An exposed strand and a patch of loops pose different chemical problems for a binder. The strand offers backbone groups that need hydrogen-bond partners, while the loops present an uneven surface of nonpolar and charged side chains. This site, on a DUF3347 domain-containing protein from the Bacteroidota/Chlorobiota group, has both, and the binder is an 89-residue miniprotein. All structures and outcomes here come from computational prediction, and none has been confirmed by experiment.

Target sequence: MKSISKILMVITVLLSAANSFAQNQNEQHHNQGGTAQAKNIPSQNLSQLHAVFDKYFSIKDALVNADVNIASSNATELATVIKTVDMGELSPKEHTVWMKVMKELSLNTENISKSKDVVKQRRVFALLSKNVYELANASKQKTTMYYQNCPMYNDGKGANWLSKEEAVKNPYYGNKMLTCGNIIETIK

Starting binder sequence: EKRVTIINSYPNGGGYIPITFEGVPIEDAIEGIEIAIKYLKKQLKRVEEALKNGEPEELGVSEEDEKEIRESIKENEELLEKLKKEKNQ

Modelled complex:
Amino acid sequence: MKSISKILMVITVLLSAANSFAQNQNEQHHNQGGTAQAKNIPSQNLSQLHAVFDKYFSIKDALVNADVNIASSNATELATVIKTVDMGELSPKEHTVWMKVMKELSLNTENISKSKDVVKQRRVFALLSKNVYELANASKQKTTMYYQNCPMYNDGKGANWLSKEEAVKNPYYGNKMLTCGNIIETIK
Amino acid sequence: EKRVTIINSYPNGGGYIPITFEGVPIEDAIEGIEIAIKYLKKQLKRVEEALKNGEPEELGVSEEDEKEIRESIKENEELLEKLKKEKNQ
């Protein structure tokens, strides 16, 4: 027997009657609207592209869960956000990149929105992620973003995505290889 | 349904890719391991060609990488067989 194994395996068998009544326990924060009023300083939005990034992340999270319908719905919302971007209010760097990528960004978004196949959505998401990565580098956001890569996807050619979290949750494989990936760049 | 937790890693050119299955359906783990084995076999072929053609330093590969990839394939094929038997029980 070789002592070469780097595999640690625990098999747990949960007998499930395929009943899906297992409730997510919502955090029991009742609707206690107790959010302190923002007596903040007048906040400056660093970029109006924030909504573009937010919808992109919603698509990513749907693909992590292999949820075709949620990915499609969020892509429809991203398409609306793209149409509402006011190019006159973009910074010079953002404007230059927006003009470069906006047609591909729109096409890729539409292709995810129309698809009923998570495999196709994931293939297009790799292309969408390249468009959004260029925007992220041109945009000043307060939230750190992590450019992540899985080398196994697309027949070993790999694919990238952006995340707000350091923790790897692979949108191309979901549960089939959730942690396949690493951070290749941090965008501040 | 049957679920598995597996802590795994795969060689990737001088390092390892940590892959963890946390309480996932056994069918998803089987598919993930099949995907990983296919990837490793492709990498093994690339490494074997580099060693044969005298280009290993340009590609950053060695005979040790070849051995690690072969061992990982064997271990994961054994794991896959075990999971398939467990699924069918």
């Amino acid at each position: 027997m070789k002592s070469i194994s780097k595999i640690l395996m625990v098999i747990t068998v949960l007998l499930s009657a395929a009943n899906s009544f297992a409730q997510n326990q919502n955090e029991q924060h009742h609707n206690q609207g107790g959010t302190a009023q923002a007596k903040n300083i007048p906040s400056q939005n660093l970029s109006q592209l924030h909504a573009v990034f937010d919808k992109y992340f919603s698509i990513k999270d749907a693909l992590v869960n292999a949820d075709v319908n949620i990915a499609s719905s969020n892509a429809t919302e991203l398409a609306t956000v793209i149409k509402t971007v006011d190019m006159g209010e973009l910074s010079p760097k953002e404007h230059t990149v927006w003009m470069k990528v906006m047609k591909e960004l729109s096409l890729n978004t539409e292709n995810i929105s129309k698809s009923k196949d998570v495999v196709k959505q994931r293939r297009v998401f790799a292309l969408l992620s390249k468009n959004v990565y260029e925007l992220a580098n041109a945009s000043k956001q307060k939230t750190t973003m992590y450019y992540q890569n899985c080398p196994m996807y697309n027949d070993g050619k790999g694919a990238n995505w952006l995340s707000k979290e350091e923790a790897v949750k692979n949108p191309y494989y979901g549960n089939k290889m959730l942690t396949c990936g690493n951070i290749i760049e941090t965008i501040k | 349904e049957k679920r598995v937790t597996i802590i795994n890693s795969y060689p990737n050119g001088g390092g390892y890719i940590p892959i963890t299955f946390e309480g996932v359906p056994i069918e998803d783990a089987i598919e993930g391991i099949e995907i990983a084995i296919k990837y490793l076999k492709k990498q093994l072929k690339r490494v074997e060609e580099a060693l044969k053609n005298g280009e290993p330093e340009e590609l950053g590969v060695s005979e040790e990488d070849e051995k690690e990839i072969r061992e990982s394939i064997k271990e994961n094929e054994e794991l896959l067989e075990k999971l398939k038997k467990e699924k069918n029980q």

In the starting model, the binder's first strand pairs with the target's backbone at L8, V10, T12 and L14. Its second strand meets the loops, placing I17 against target P151 and I19 against target M177 and C180. The first helix covers more of the loops, including target M152 and Y173, and its E31 forms a salt bridge with target K176. Each new design is built from, and compared with, the best so far, called the working design. Replacements always refer to the binder.

The first design, Y16F/E68D, is computed to be neutral. It removes a hydroxyl from the second strand and shortens an acidic side chain on the third helix. Neither position has a lasting contact with the target before or after, which probably explains the indifference. The starting sequence remains the working design.

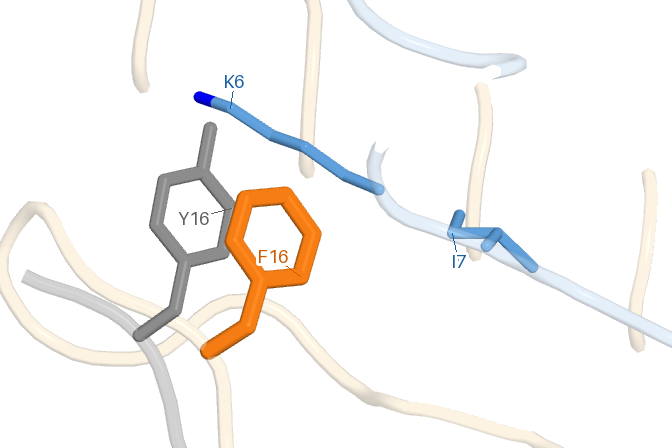
Y16F near target K6 and I7, with the old side chain in gray, the new one in orange and target residues in blue. Throughout, dashed lines are the polar contacts of just the one model drawn; the text follows the consensus of the predictions, so the two can differ.

Y16Q/A36Y is computed to be unfavorable and is dropped. Position 16 still does not engage the target. On the first helix, tyrosine 36 rests against target M152 as alanine did, but binder Y10 loses M152, I19 loses target C180, and P18 loses its backbone hydrogen bond to target T179. The large ring plausibly crowds its neighbors out of place, although the pair does not isolate its effect.

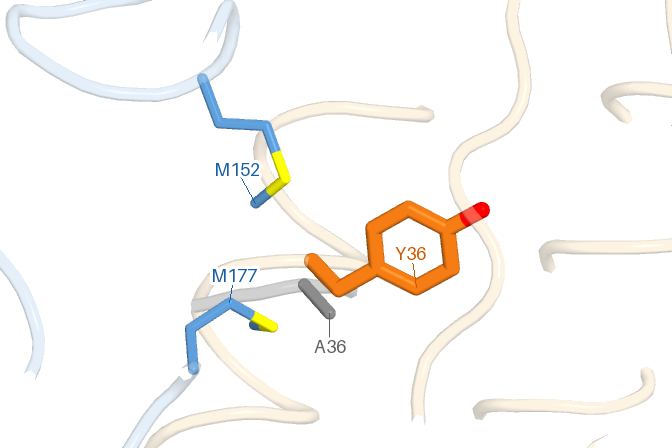
A36Y beside target M152 and M177.

For I7P, the computed effect is neutral. Binder I7, in the first strand, lies against target L8 and hydrogen-bonds to it, backbone to backbone. Proline, which has no amide hydrogen to donate, keeps neither interaction. The contacts do not explain why this loss is tolerated, and the replacement is not kept.

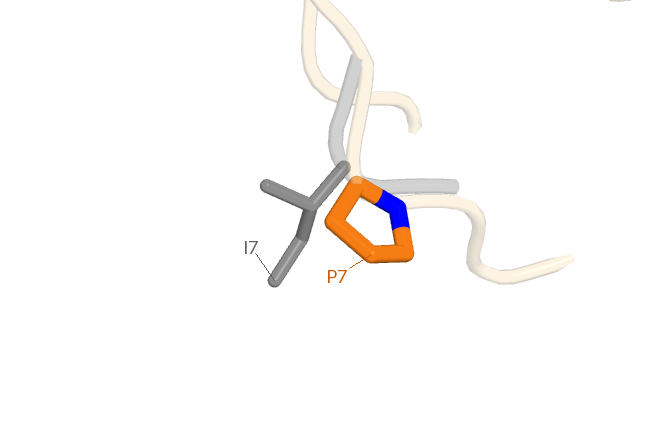
I7P, with the old binder laid onto the new pose and no target residue close enough to draw.

The pair I7Y/I17M is computed to be favorable. Tyrosine 7 preserves both the backbone pairing and the packing with target L8. On the second strand, isoleucine 17 touched only target P151, whereas the longer, flexible methionine also reaches C180. Binder I19 gains target M152 and binder F21 gains target M177, although the hydrogen bond from P18 to target T179 disappears. Fuller nonpolar packing on the loops is a likely reason, but neither replacement can be credited alone. Both enter the working design.

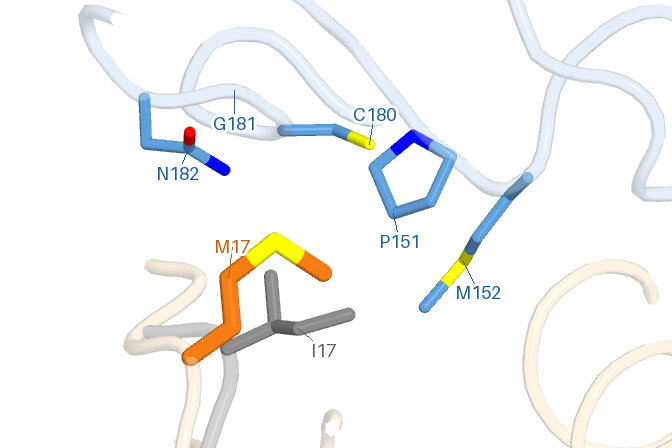
I17M with target P151, M152, C180, G181 and N182.

With Y10F/N12F, both in the first strand, the computed result is essentially unchanged. Position 10 lies against target M152 with or without its hydroxyl, and phenylalanine 12 settles on target P151, which asparagine only grazed. Elsewhere the binder gains contacts with target G181, T179 and N175, while I19 loses target M152 and F21 loses target M177. Gains and losses may cancel, and the working design stands.

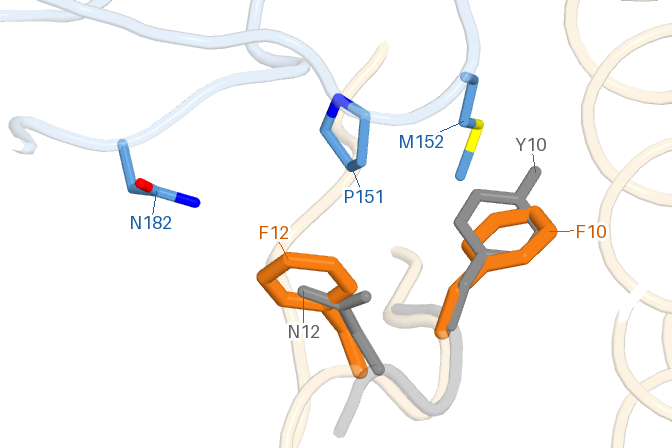
N12F and Y10F near target P151, M152 and N182.

E1M/I19F is computed to be strongly unfavorable and is discarded. Position 1 keeps its backbone hydrogen bond with target L14. Isoleucine 19 contacts target M152, M177 and C180, but phenylalanine retains only M177, and binder F21 shifts from target M177 to K176. New contacts, including a salt bridge from binder K42 to target D155, do not compensate. A poorly fitting ring at position 19 is the likelier cause, though E1M is not excluded.

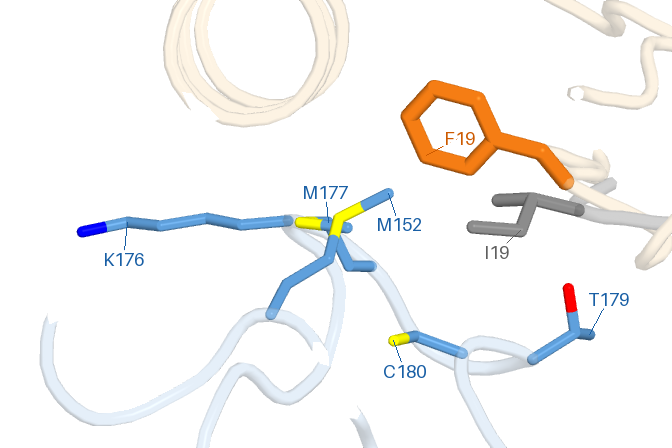
I19F among target M152, K176, M177, T179 and C180.

On its own, I19L is computed to be unfavorable. Leucine keeps target M177 but loses M152 and C180, and binder F21 again loses M177. Binder M17 adds target G181 and N182, and V24 adds target N175, without making up the difference. Leucine has the same size as isoleucine but branches one carbon farther from the backbone, so this spot appears to select for shape as well as hydrophobicity. I19 stays.

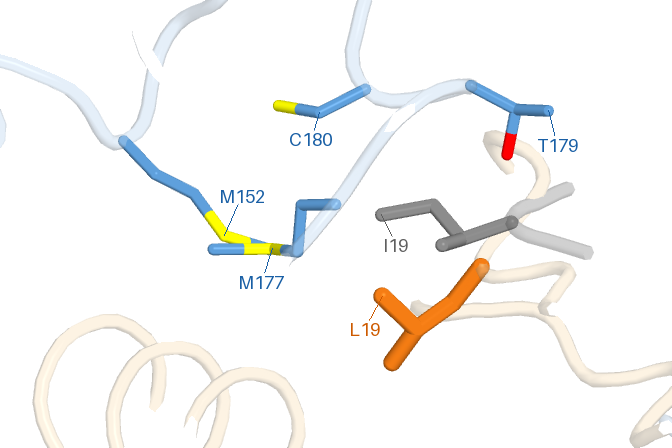
I19L with target M152, M177, T179 and C180.

The computed effect of F21W, on the second strand, is favorable. Phenylalanine lies against target M177. Tryptophan keeps that contact, extends to target K176 and forms a hydrogen bond with the K176 backbone. Its indole offers a broader surface and an NH donor, which plausibly suits a loop where a backbone carbonyl lies beside nonpolar side-chain atoms. The working design now carries I7Y/I17M/F21W.

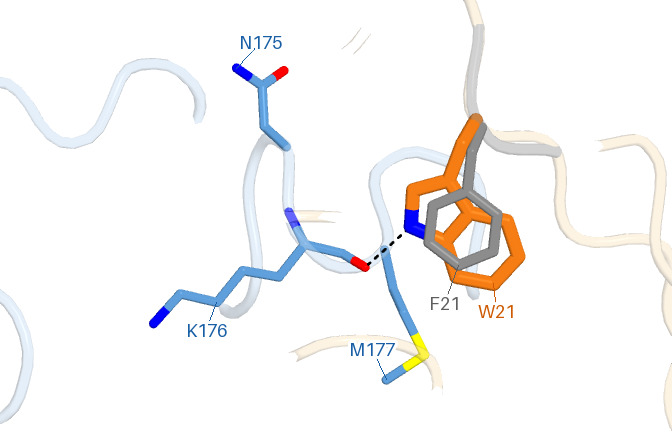
F21W beside target N175, K176 and M177.

K87A is computed to be neutral and is not adopted. Neither lysine nor alanine at this third-helix position holds a contact with the target, so removing the charge presumably leaves the interface alone.

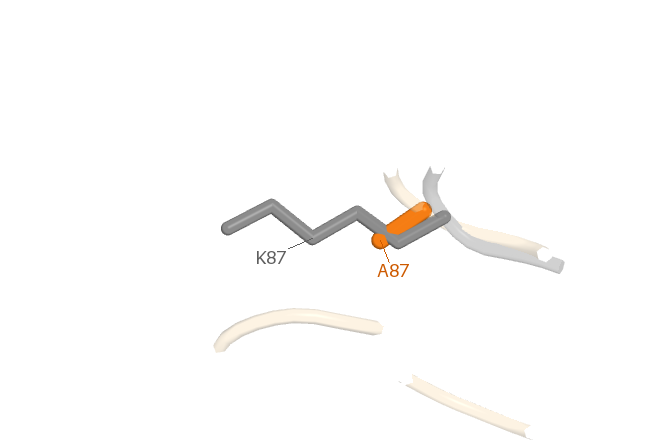
K87A, with no target residue near enough to be drawn.

N8M makes no appreciable computed difference. Methionine rests on target I7, as asparagine did from the same place in the first strand. Binder K38 gains a salt bridge with target D155, and binder E75 gains contact with target I7. These additions bring no evident benefit, perhaps because pairing charges costs them some hydration. N8 is retained.

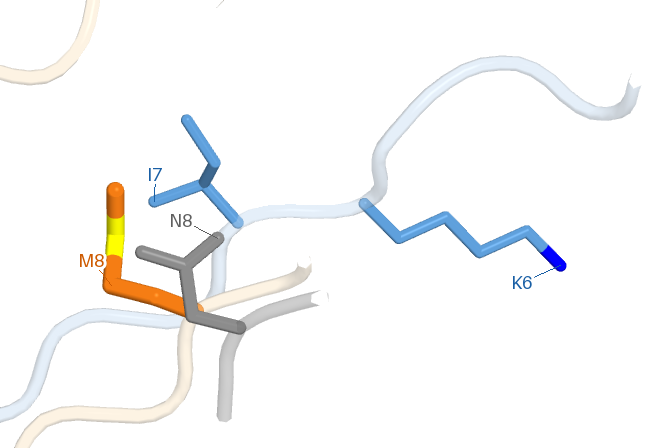
N8M next to target K6 and I7.

In the second strand, P18N is computed to be neutral. Proline only brushes target T179, whereas asparagine makes a backbone hydrogen bond to it. Such a bond has come and gone in earlier designs without tracking the outcome, which suggests that it contributes little. The working design keeps proline.

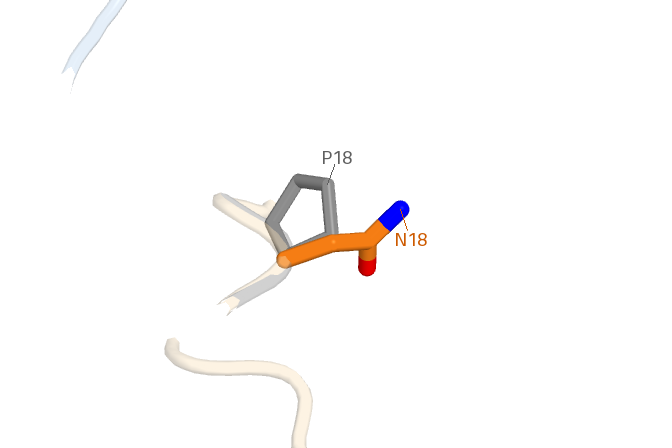
P18N, with no target residue within drawing distance.

N8S also gives a neutral computed result and is left aside. Asparagine packs against target I7, while the shorter serine only skims target K6 and I7. Since both a longer and a shorter side chain are tolerated, packing from binder position 8 seems to matter little.

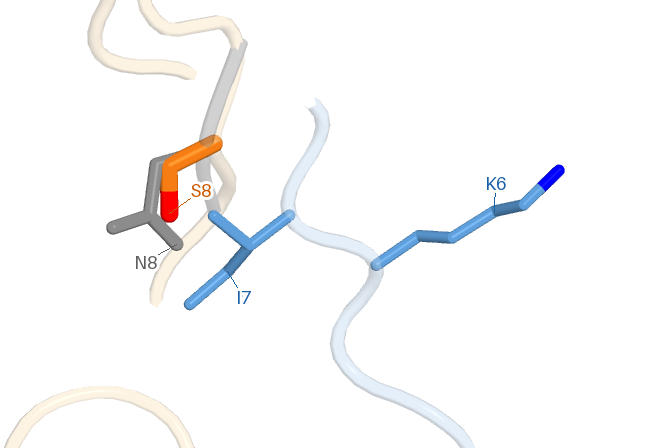
N8S next to target K6 and I7.

M17V is computed to be unfavorable. In the working design, methionine 17 lies across target P151, C180 and G181, whereas valine makes no persistent contact and is probably too short to reach them. The variants form a consistent series: valine reaches nothing, isoleucine reaches P151, and methionine bridges both loop segments. This supports a role for M17 in the earlier paired gain, and it stays.

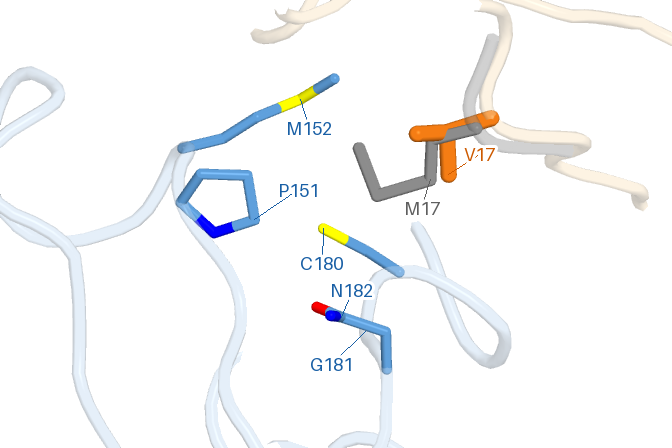
M17V with target P151, M152, C180, G181 and N182.

For Y16L, the outcome is computed to be neutral, so tyrosine remains. Neither side chain engages the target steadily. Neighboring side chains in a strand point in opposite directions, which may be why position 16 is tolerant while position 17 is sensitive.

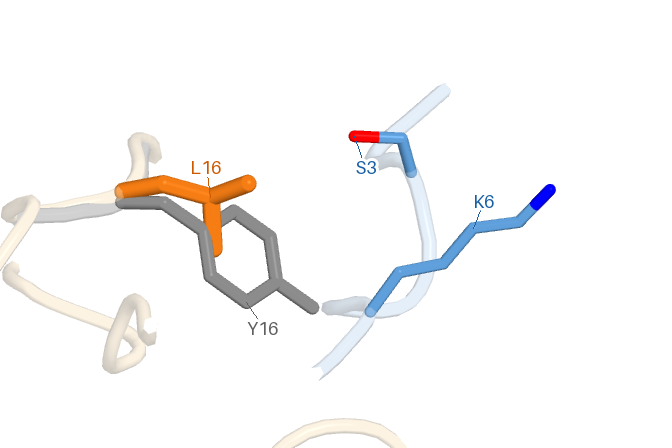
Y16L near target S3 and K6.

The design Y7Q/I19W is computed to be strongly unfavorable. Glutamine 7 keeps the backbone hydrogen bond with target L8 but gives up tyrosine's packing on it. Tryptophan 19 touches target M152 and M177 but loses C180. In addition, binder W21 loses target M177 and L79 loses target M9. Both parts of the interface suffer, so the cost cannot be divided between the replacements, though the loss of C180 echoes the phenylalanine and leucine variants at position 19. Neither replacement is kept.

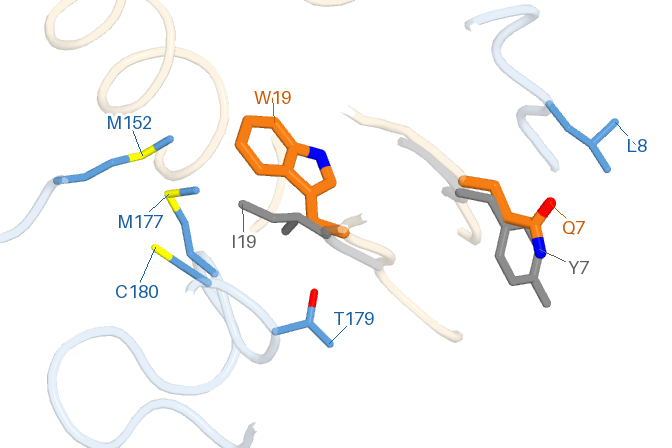
I19W and Y7Q with target L8, M152, M177, T179 and C180.

R3V, in the first strand, is computed to be neutral. Valine preserves arginine's backbone pairing with target T12 and adds packing against T12 and L14. Although valine generally suits strands, the extra contact brings no clear gain, perhaps because the backbone does most of the work here. The working design is unchanged.

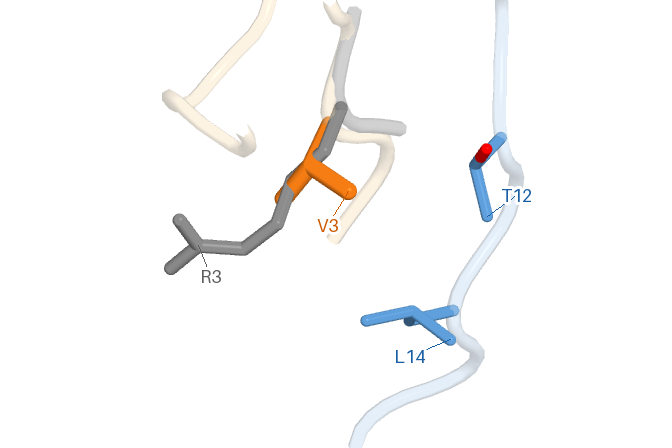
R3V alongside target T12 and L14.

The computed outcome of N76R/L83P is strongly unfavorable, and the pair is rejected. Both positions lie in the third helix, where N76 only grazes target I7 and L83 has no lasting target contact. The variant cannot be placed reliably on the target, so its contacts cannot be read. Proline may break the helix and disturb the fold, but the bulkier, charged arginine could also contribute.

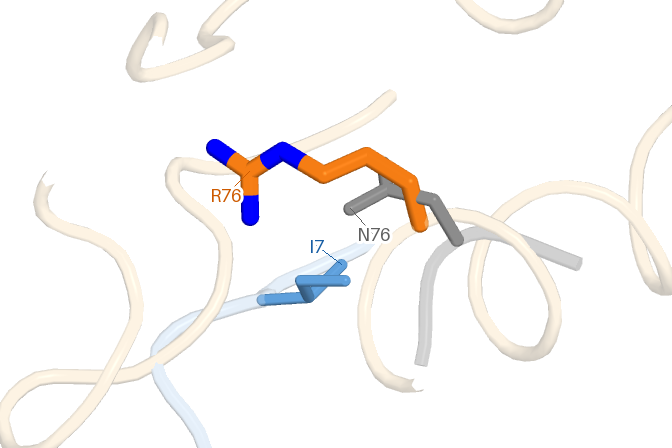
N76R near target I7, with the variant laid onto the earlier design's pose.

The best design overall carries I7Y/I17M/F21W. It is computed to be much more favorable than the start, and its interface is predicted with confidence.

Final binder sequence: EKRVTIYNSYPNGGGYMPITWEGVPIEDAIEGIEIAIKYLKKQLKRVEEALKNGEPEELGVSEEDEKEIRESIKENEELLEKLKKEKNQ

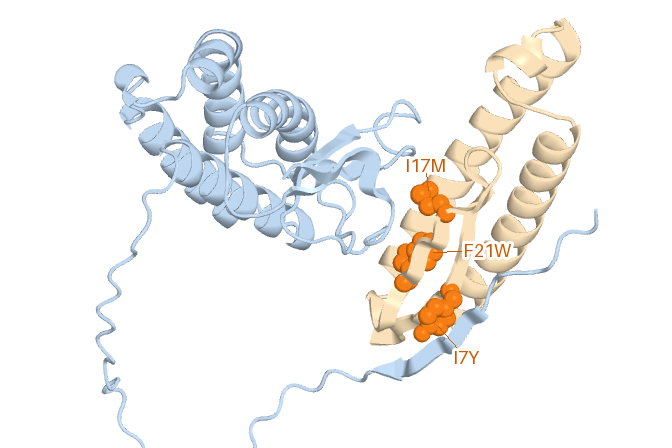
The whole final complex, with the target in pale blue, the binder in pale orange and the side chains that differ from the start as orange spheres.

The predictions favor a binder that pairs one strand with the target's exposed strand and fits nonpolar side chains closely against the loops. Binder positions 3, 5 and 7 supply the backbone pairing, while V4 and I6 lie against target I11 and M9. The clearest side-chain preferences are on the second strand. Position 17 favors a long, flexible methionine that spans target P151 and C180. Position 19 favors isoleucine, the only residue tried there that reaches target C180 as well as M152 and M177. Position 21 favors tryptophan, which combines packing with a hydrogen bond to the backbone of target K176. Binder E31, I35 and Y39 also cover the loops, though their preferences are untested.

The predictions argue against shortening position 17 to valine or changing the branching at position 19. On the less direct evidence of paired replacements, they also disfavor aromatic rings at 19, a bulky residue at 36 and proline within the third helix. Extra contacts from binder positions 3, 12 and 18 bring no computed gain, so the priority is a close fit to target P151, M152, K176, M177 and C180.